The target is a PIN domain-containing protein from the Terrabacteria group, possibly a single domain of it.

Target sequence: MPAKVVDASVLGAIVFREPRAAEAVALLQDSDLYAPELMAYELSHIAQKKSILFPSQFNAFQLALEAAMSMDIRWRDARHPAVLRLALETGLTTYDACYLYLSRLLGAELATFDERLLRAT

Starting antibody Fv, with each chain numbered sequentially: VH: QVQLVQSGAEVKKPGASVKVSCKASGYTKTFFIINWVRQATGQGLEWMGGMLLNSGVAGYAQKFQGRVTMTTNTAISTAYMELSSLRSEDTAVYYCVRDGRTFFGKSGGFYIGPWGQGTLVTVSS VL: QSVLTQPPSASGTPGQRVTISCSGSSSNIGAFGASWYQQLPGTAPKLLIYSNNKRPSGVPDRFSGSKSGTSASLAIGGLQSEDEADYYCAAAGNLGSEPWVFGGGTRLTVL

All structures and binding outcomes here are computed predictions, not measurements.

## Heavy-chain 101

Is heavy-chain Arg101→Phe an upgrade over the starting design for binding? Yes, it is predicted to be a large upgrade. The starting antibody cannot be placed reliably on the target, whereas this variant docks with Phe101, in CDR-H3, against target Ile14, Val15 and Ala67. That nonpolar patch probably suits an aromatic ring better than a charge. The variant becomes the template, the best design so far and the base for further substitutions.

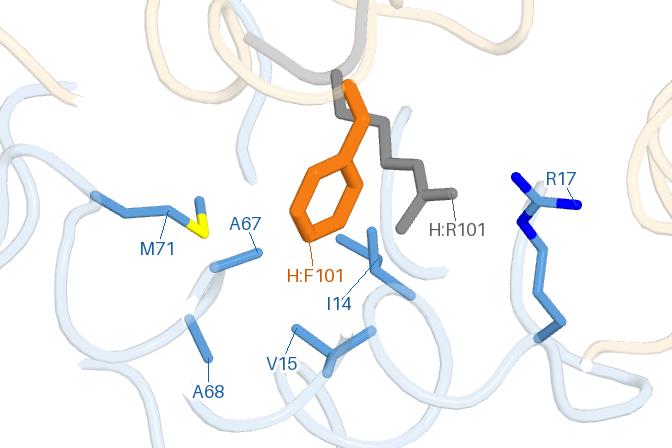
Heavy-chain Arg101→Phe, old side chain gray and new orange, with target residues including Ile14, Val15 and Ala67 in blue. Dashes in these pictures mark polar contacts in a single prediction; only those that persist from model to model count as bonds in the text.

## Heavy-chain 58 and light-chain 32

Do heavy-chain Ala58→Ser and light-chain Phe32→Tyr improve complementarity with the target? No, predicted binding worsens. In CDR-H2, Ala58 grazes target Asn59 and Leu63, and serine grazes only Asn59. In CDR-L1, tyrosine keeps the ring's packing against target Arg17 and Ala21 and adds a hydrogen bond to the Arg17 backbone. Heavy-chain Phe31, however, loses target Ala67. Neither substitution can be blamed alone from this pair.

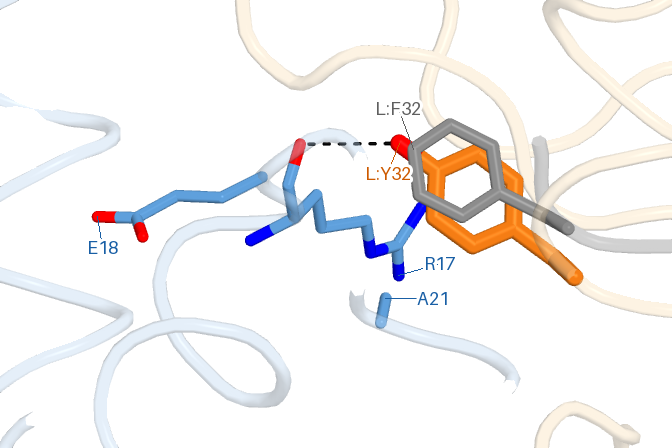
Light-chain Phe32→Tyr with target Arg17, Glu18 and Ala21.

## Light-chain 93

Does the light-chain Gly93→Met variant bind more tightly or more loosely than the template? Far more loosely, the prediction says. Gly93 in CDR-L3 hydrogen-bonds through its backbone to target Arg17, and with methionine no dependable binding arrangement emerges. The loop may need glycine's small size or unusual backbone angles here.

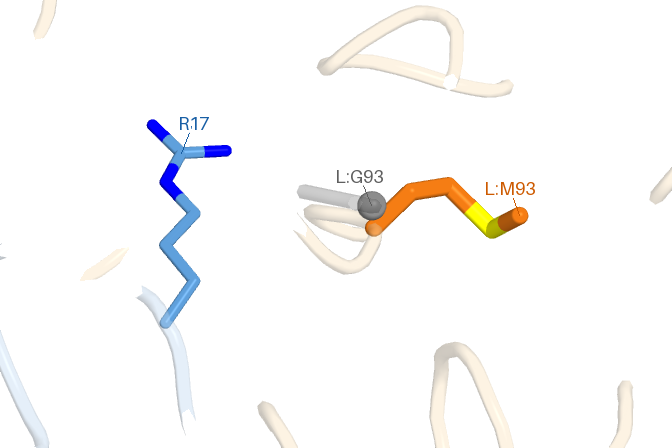
Light-chain Gly93→Met with target Arg17.

## Light-chain 95

Is light-chain Leu95→Ser an upgrade over the template? No, it is a large predicted downgrade. Leu95 in CDR-L3 rests against target Phe16 and Arg17, while serine makes no lasting contact, probably being too short and polar for that surface. Heavy-chain Phe31 also comes away from target Ala67.

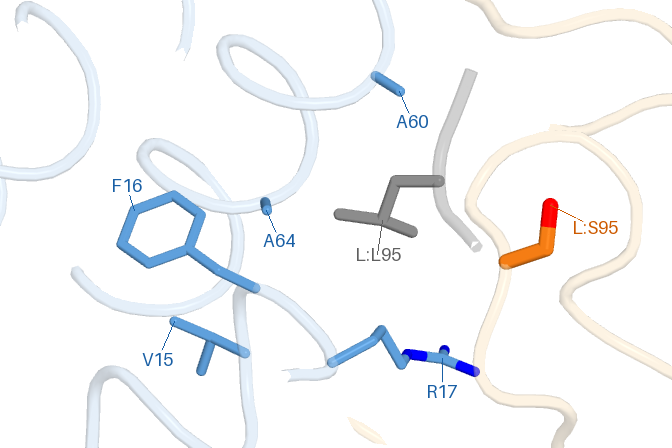
Light-chain Leu95→Ser with target Val15, Phe16, Arg17, Ala60 and Ala64.

## Light-chain 95 again

Does light-chain Leu95→Thr improve the fit at the interface? No, modelled binding worsens. Threonine only brushes target Arg17 and gives up leucine's packing on Phe16. A backbone hydrogen bond appears between light-chain Ala31 and target Ala22, but apparently cannot replace the longer nonpolar side chain.

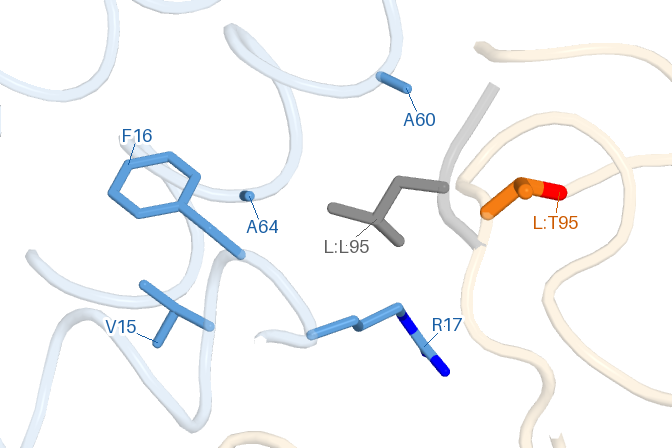
Light-chain Leu95→Thr with target Val15, Phe16, Arg17, Ala60 and Ala64.

## Heavy-chain 101 again

Would the heavy-chain Phe101→Asn variant hold the target more tightly or more loosely than the template does? More loosely, by prediction. Packing against target Ile14, Val15 and Ala67 gives way to a glancing contact with Arg17. Since both arginine and neutral asparagine trail phenylalanine, the patch seems to reward hydrophobic bulk beyond the mere removal of a charge.

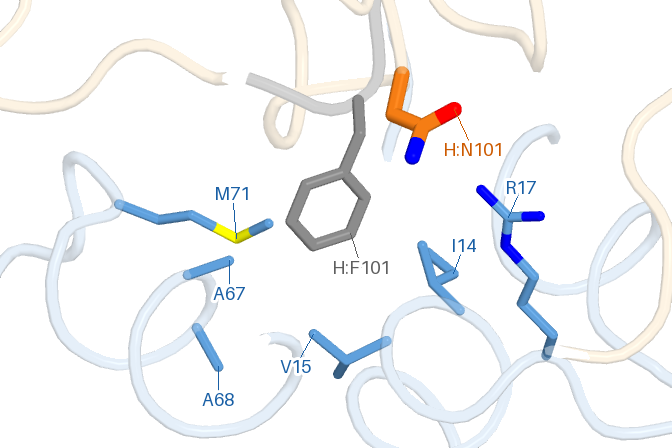
Heavy-chain Phe101→Asn with target Ile14, Val15, Arg17 and Ala67.

## Heavy-chain 108 and light-chain 99

Are heavy-chain Gly108→Leu and light-chain Pro99→Gly together an upgrade for binding? Yes, they are a predicted upgrade, and both enter the template. In CDR-H3, Leu108 keeps glycine's backbone hydrogen bond to target Gln29 and adds packing against Val25 and Leu28. In CDR-L3, position 99 bonds through its backbone to target Arg17 before and after.

Elsewhere, light-chain Leu95 gains target Ala60 and Phe61, heavy-chain Phe104 trades target Ile14 for Asp72, and heavy-chain Gly105 loses a backbone bond to target Ser31. Leucine covering a nonpolar helix surface could explain the gain, as could a more flexible CDR-L3, and the pair does not separate them.

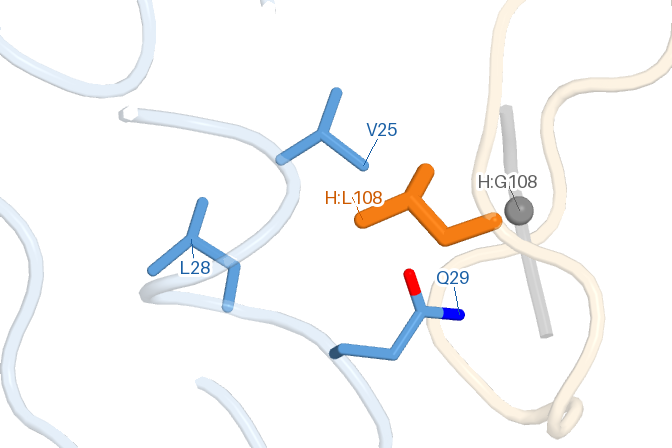
Heavy-chain Gly108→Leu with target Val25, Leu28 and Gln29.

## Light-chain 32

Does light-chain Phe32→Tyr alone improve complementarity? No, predicted binding is essentially unchanged, and the template keeps phenylalanine. Either ring lies against target Arg17 and Ala21, and tyrosine again bonds to the Arg17 backbone. Heavy-chain Val57 gains target Glu66, while heavy-chain Ile33 and Leu52 lose target Leu63. The added bond may only repay the cost of taking the hydroxyl out of water.

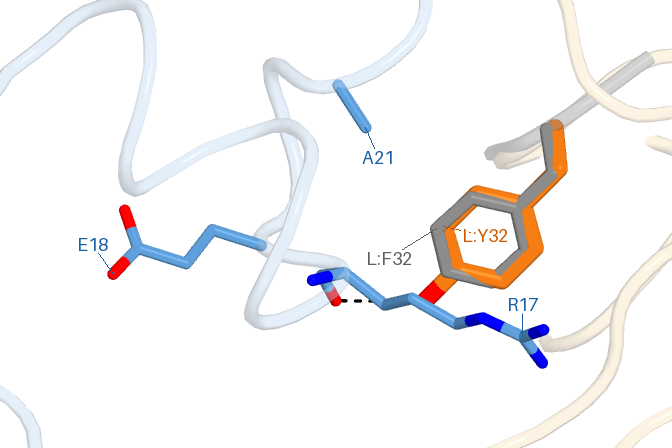
Light-chain Phe32→Tyr with target Arg17, Glu18 and Ala21.

## Heavy-chain 110

Does the heavy-chain Phe110→Pro variant bind more tightly or more loosely than the template? It is expected to bind far more loosely. Phe110 in CDR-H3 spans target Ile14, Arg17, Ala21 and Val25, and the proline variant has no trustworthy placement. Proline removes a broad hydrophobic face and restricts the backbone, and either could be responsible.

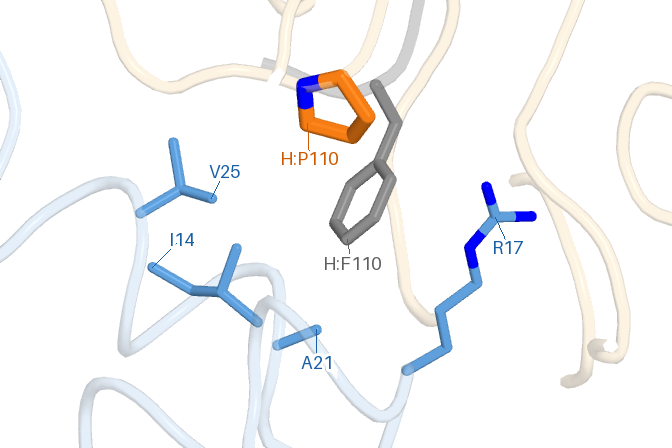
Heavy-chain Phe110→Pro with target Ile14, Arg17, Ala21 and Val25.

## Light-chain 95 revisited

Is light-chain Leu95→Thr an upgrade on the current template? No, it is again a computed downgrade. Leucine now nestles among target Phe16, Arg17, Ala60 and Phe61, with a backbone hydrogen bond to Gln57, whereas threonine merely skims Arg17 and Gln57. Heavy-chain Gly105 and Lys106 pick up target Asp30, and light-chain Ala31 picks up target Pro19, seemingly too little to offset the lost packing.

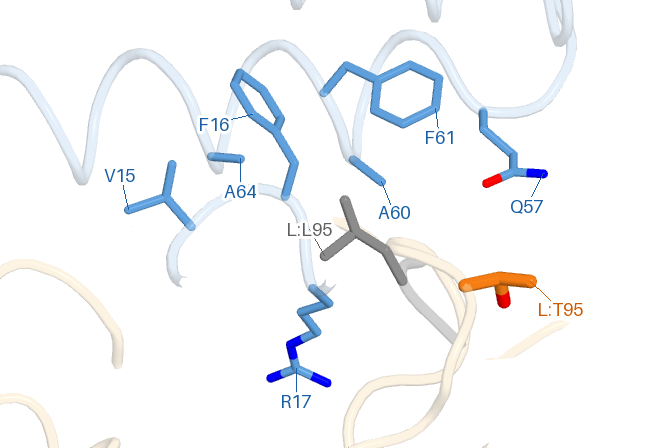
Light-chain Leu95→Thr with target Phe16, Arg17, Gln57, Ala60 and Phe61.

## Light-chain 92

Does light-chain Ala92→Gly make the interface more complementary? No, predicted binding worsens sharply. Ala92 in CDR-L3 sits against target Arg17, and without its methyl group the antibody's position becomes uncertain. Glycine may both remove that contact and loosen the loop around the arginine.

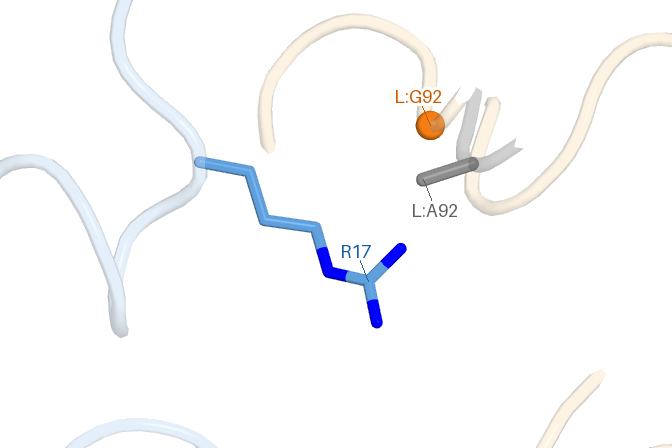
Light-chain Ala92→Gly with target Arg17.

## Heavy-chain 106 and light-chain 92

With heavy-chain Lys106→Arg and light-chain Ala92→Asp, is binding tighter or looser than the template's? Far looser, as modelled. In the template, Lys106 in CDR-H3 only grazes target Gln29 and Asp30 while Ala92 meets target Arg17, but the variant yields no convincing complex. Although aspartate could in principle pair with arginine, it may not fit here. The glycine result makes position 92 the likelier cause, without proving it.

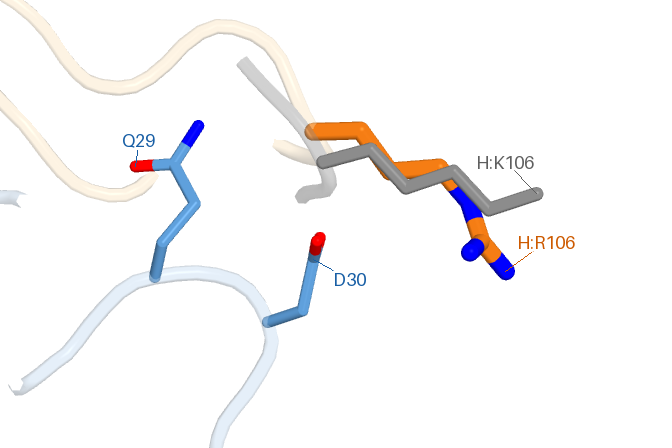
Heavy-chain Lys106→Arg with target Gln29 and Asp30.

## Heavy-chain 31

Is heavy-chain Phe31→Tyr an upgrade for binding? No, it is a predicted sideways move and is not kept. Phe31 in CDR-H1 touches target Ala67, Ser70 and Met71, while tyrosine retains only Ser70. Heavy-chain Leu108 also loses its backbone bond to target Gln29. The contacts do not explain why these losses cost so little.

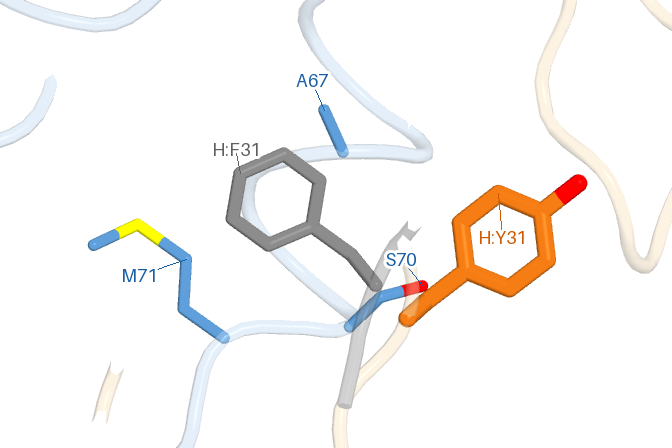
Heavy-chain Phe31→Tyr with target Ala67, Ser70 and Met71.

## Heavy-chain 52

Does heavy-chain Leu52→Asn improve complementarity with the target? Yes, predicted binding improves, and this variant becomes the template. Leu52 in CDR-H2 leans on target Leu63, Glu66 and Ala67, whereas asparagine hydrogen-bonds to Glu66. An amide is plausibly a better neighbour for that carboxylate than a hydrocarbon is.

Nearby shifts may contribute. Heavy-chain Phe31 gains target Glu66, and target Asn59 gains packing from heavy-chain Val57 and a bond from the backbone of heavy-chain Ala58, though heavy-chain Ile33 loses target Leu63.

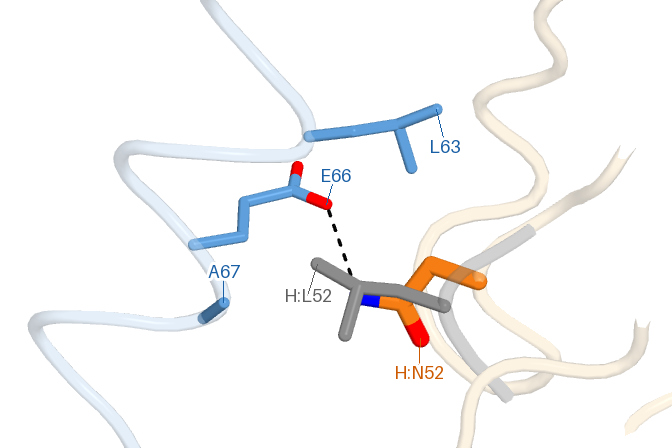
Heavy-chain Leu52→Asn with target Leu63, Glu66 and Ala67.

## Heavy-chain 55

Would the heavy-chain Ser55→Leu variant bind more tightly or more loosely than the template? Much more loosely, according to the prediction. Ser55 in CDR-H2 also hydrogen-bonds to target Glu66, while leucine finds no stable contact. Heavy-chain Asn52 swaps its Glu66 bond for packing on target Leu63, heavy-chain Val57 loses target Gln62, and heavy-chain Ala58 loses target Asn59. The small hydroxyl side chain thus appears to support the whole loop's polar network.

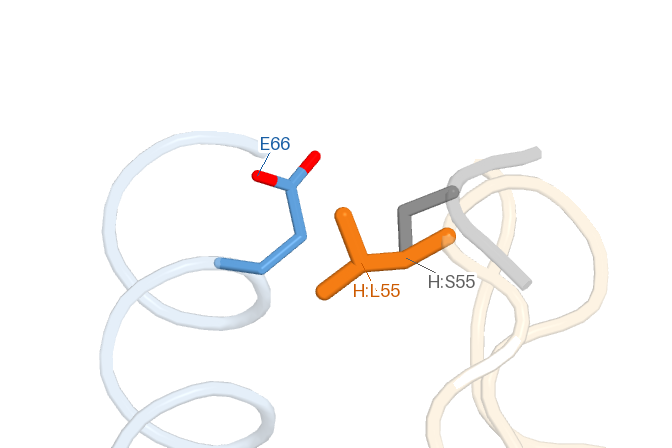
Heavy-chain Ser55→Leu with target Glu66.

## Heavy-chain 106

Is heavy-chain Lys106→Gly an upgrade over the template? No, the computed move is sideways, so lysine stays. In this template Lys106 bonds through its backbone to target Gln29, while glycine has no persistent contact. Neither that bond nor the positive charge seems to matter much.

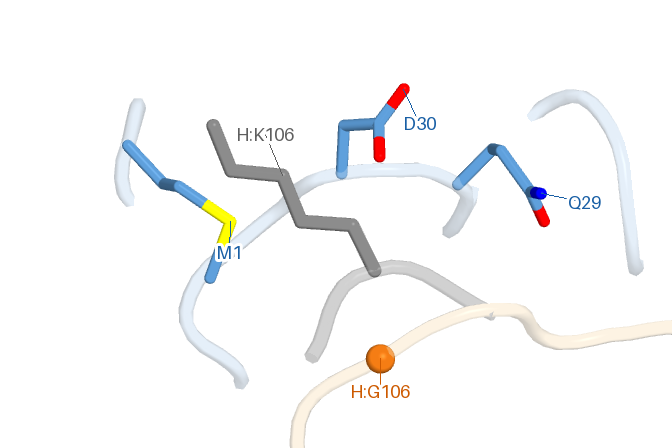
Heavy-chain Lys106→Gly with target Met1, Gln29 and Asp30.

## Heavy-chain 57

Does heavy-chain Val57→Ile improve the fit to the target? No, predicted binding is about the same, and valine is retained. Both side chains in this CDR-H2 position lie against target Asn59, Gln62 and Leu63, so the extra carbon apparently finds nothing new to cover.

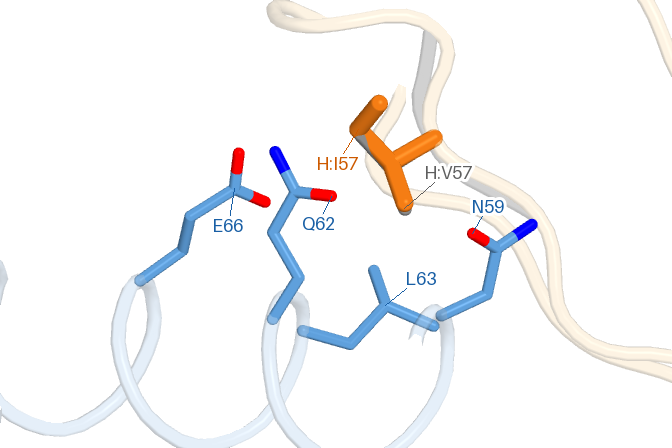
Heavy-chain Val57→Ile with target Asn59, Gln62, Leu63 and Glu66.

## The resulting design

Which design comes out best? It is the one carrying heavy-chain Leu52→Asn, Arg101→Phe and Gly108→Leu with light-chain Pro99→Gly. It is predicted to bind far better than the start, with moderate confidence in the modelled interface.

Its sequence: VH: QVQLVQSGAEVKKPGASVKVSCKASGYTKTFFIINWVRQATGQGLEWMGGMNLNSGVAGYAQKFQGRVTMTTNTAISTAYMELSSLRSEDTAVYYCVRDGFTFFGKSLGFYIGPWGQGTLVTVSS VL: QSVLTQPPSASGTPGQRVTISCSGSSSNIGAFGASWYQQLPGTAPKLLIYSNNKRPSGVPDRFSGSKSGTSASLAIGGLQSEDEADYYCAAAGNLGSEGWVFGGGTRLTVL

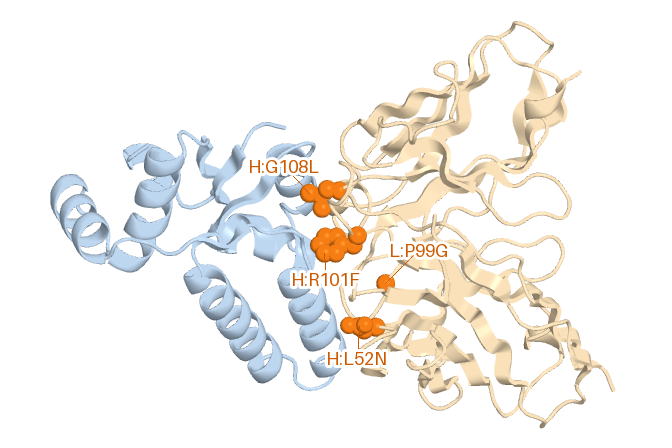
The whole final complex, target pale blue and antibody pale orange, with side chains that differ from the start as orange spheres.

What does this target want from a binder? The predictions favor large hydrophobic side chains in CDR-H3: heavy-chain Phe101 on target Ile14 and Ala67, and heavy-chain Phe110 on target Ile14, Ala21 and Val25. Heavy-chain Leu108 extends this cover to target Leu28, though its benefit is seen only together with light-chain Gly99.

Around target Arg17, they favor a close-fitting CDR-L3, with light-chain Ala92 supplying a methyl group, Gly93 and Gly99 supplying backbone hydrogen bonds, and Leu95 reaching target Phe16, Ala60 and Phe61. At target Glu66, they favor small hydrogen-bond donors, heavy-chain Asn52 and Ser55, over leucine.

The predictions argue against polar residues at heavy-chain 101 or light-chain 95, proline at heavy-chain 110, bulk at light-chain 93, and glycine or probably aspartate at light-chain 92. Tyrosine at heavy-chain 31 or light-chain 32, isoleucine at heavy-chain 57 and glycine at heavy-chain 106 are each tolerated alone, but bring no predicted gain.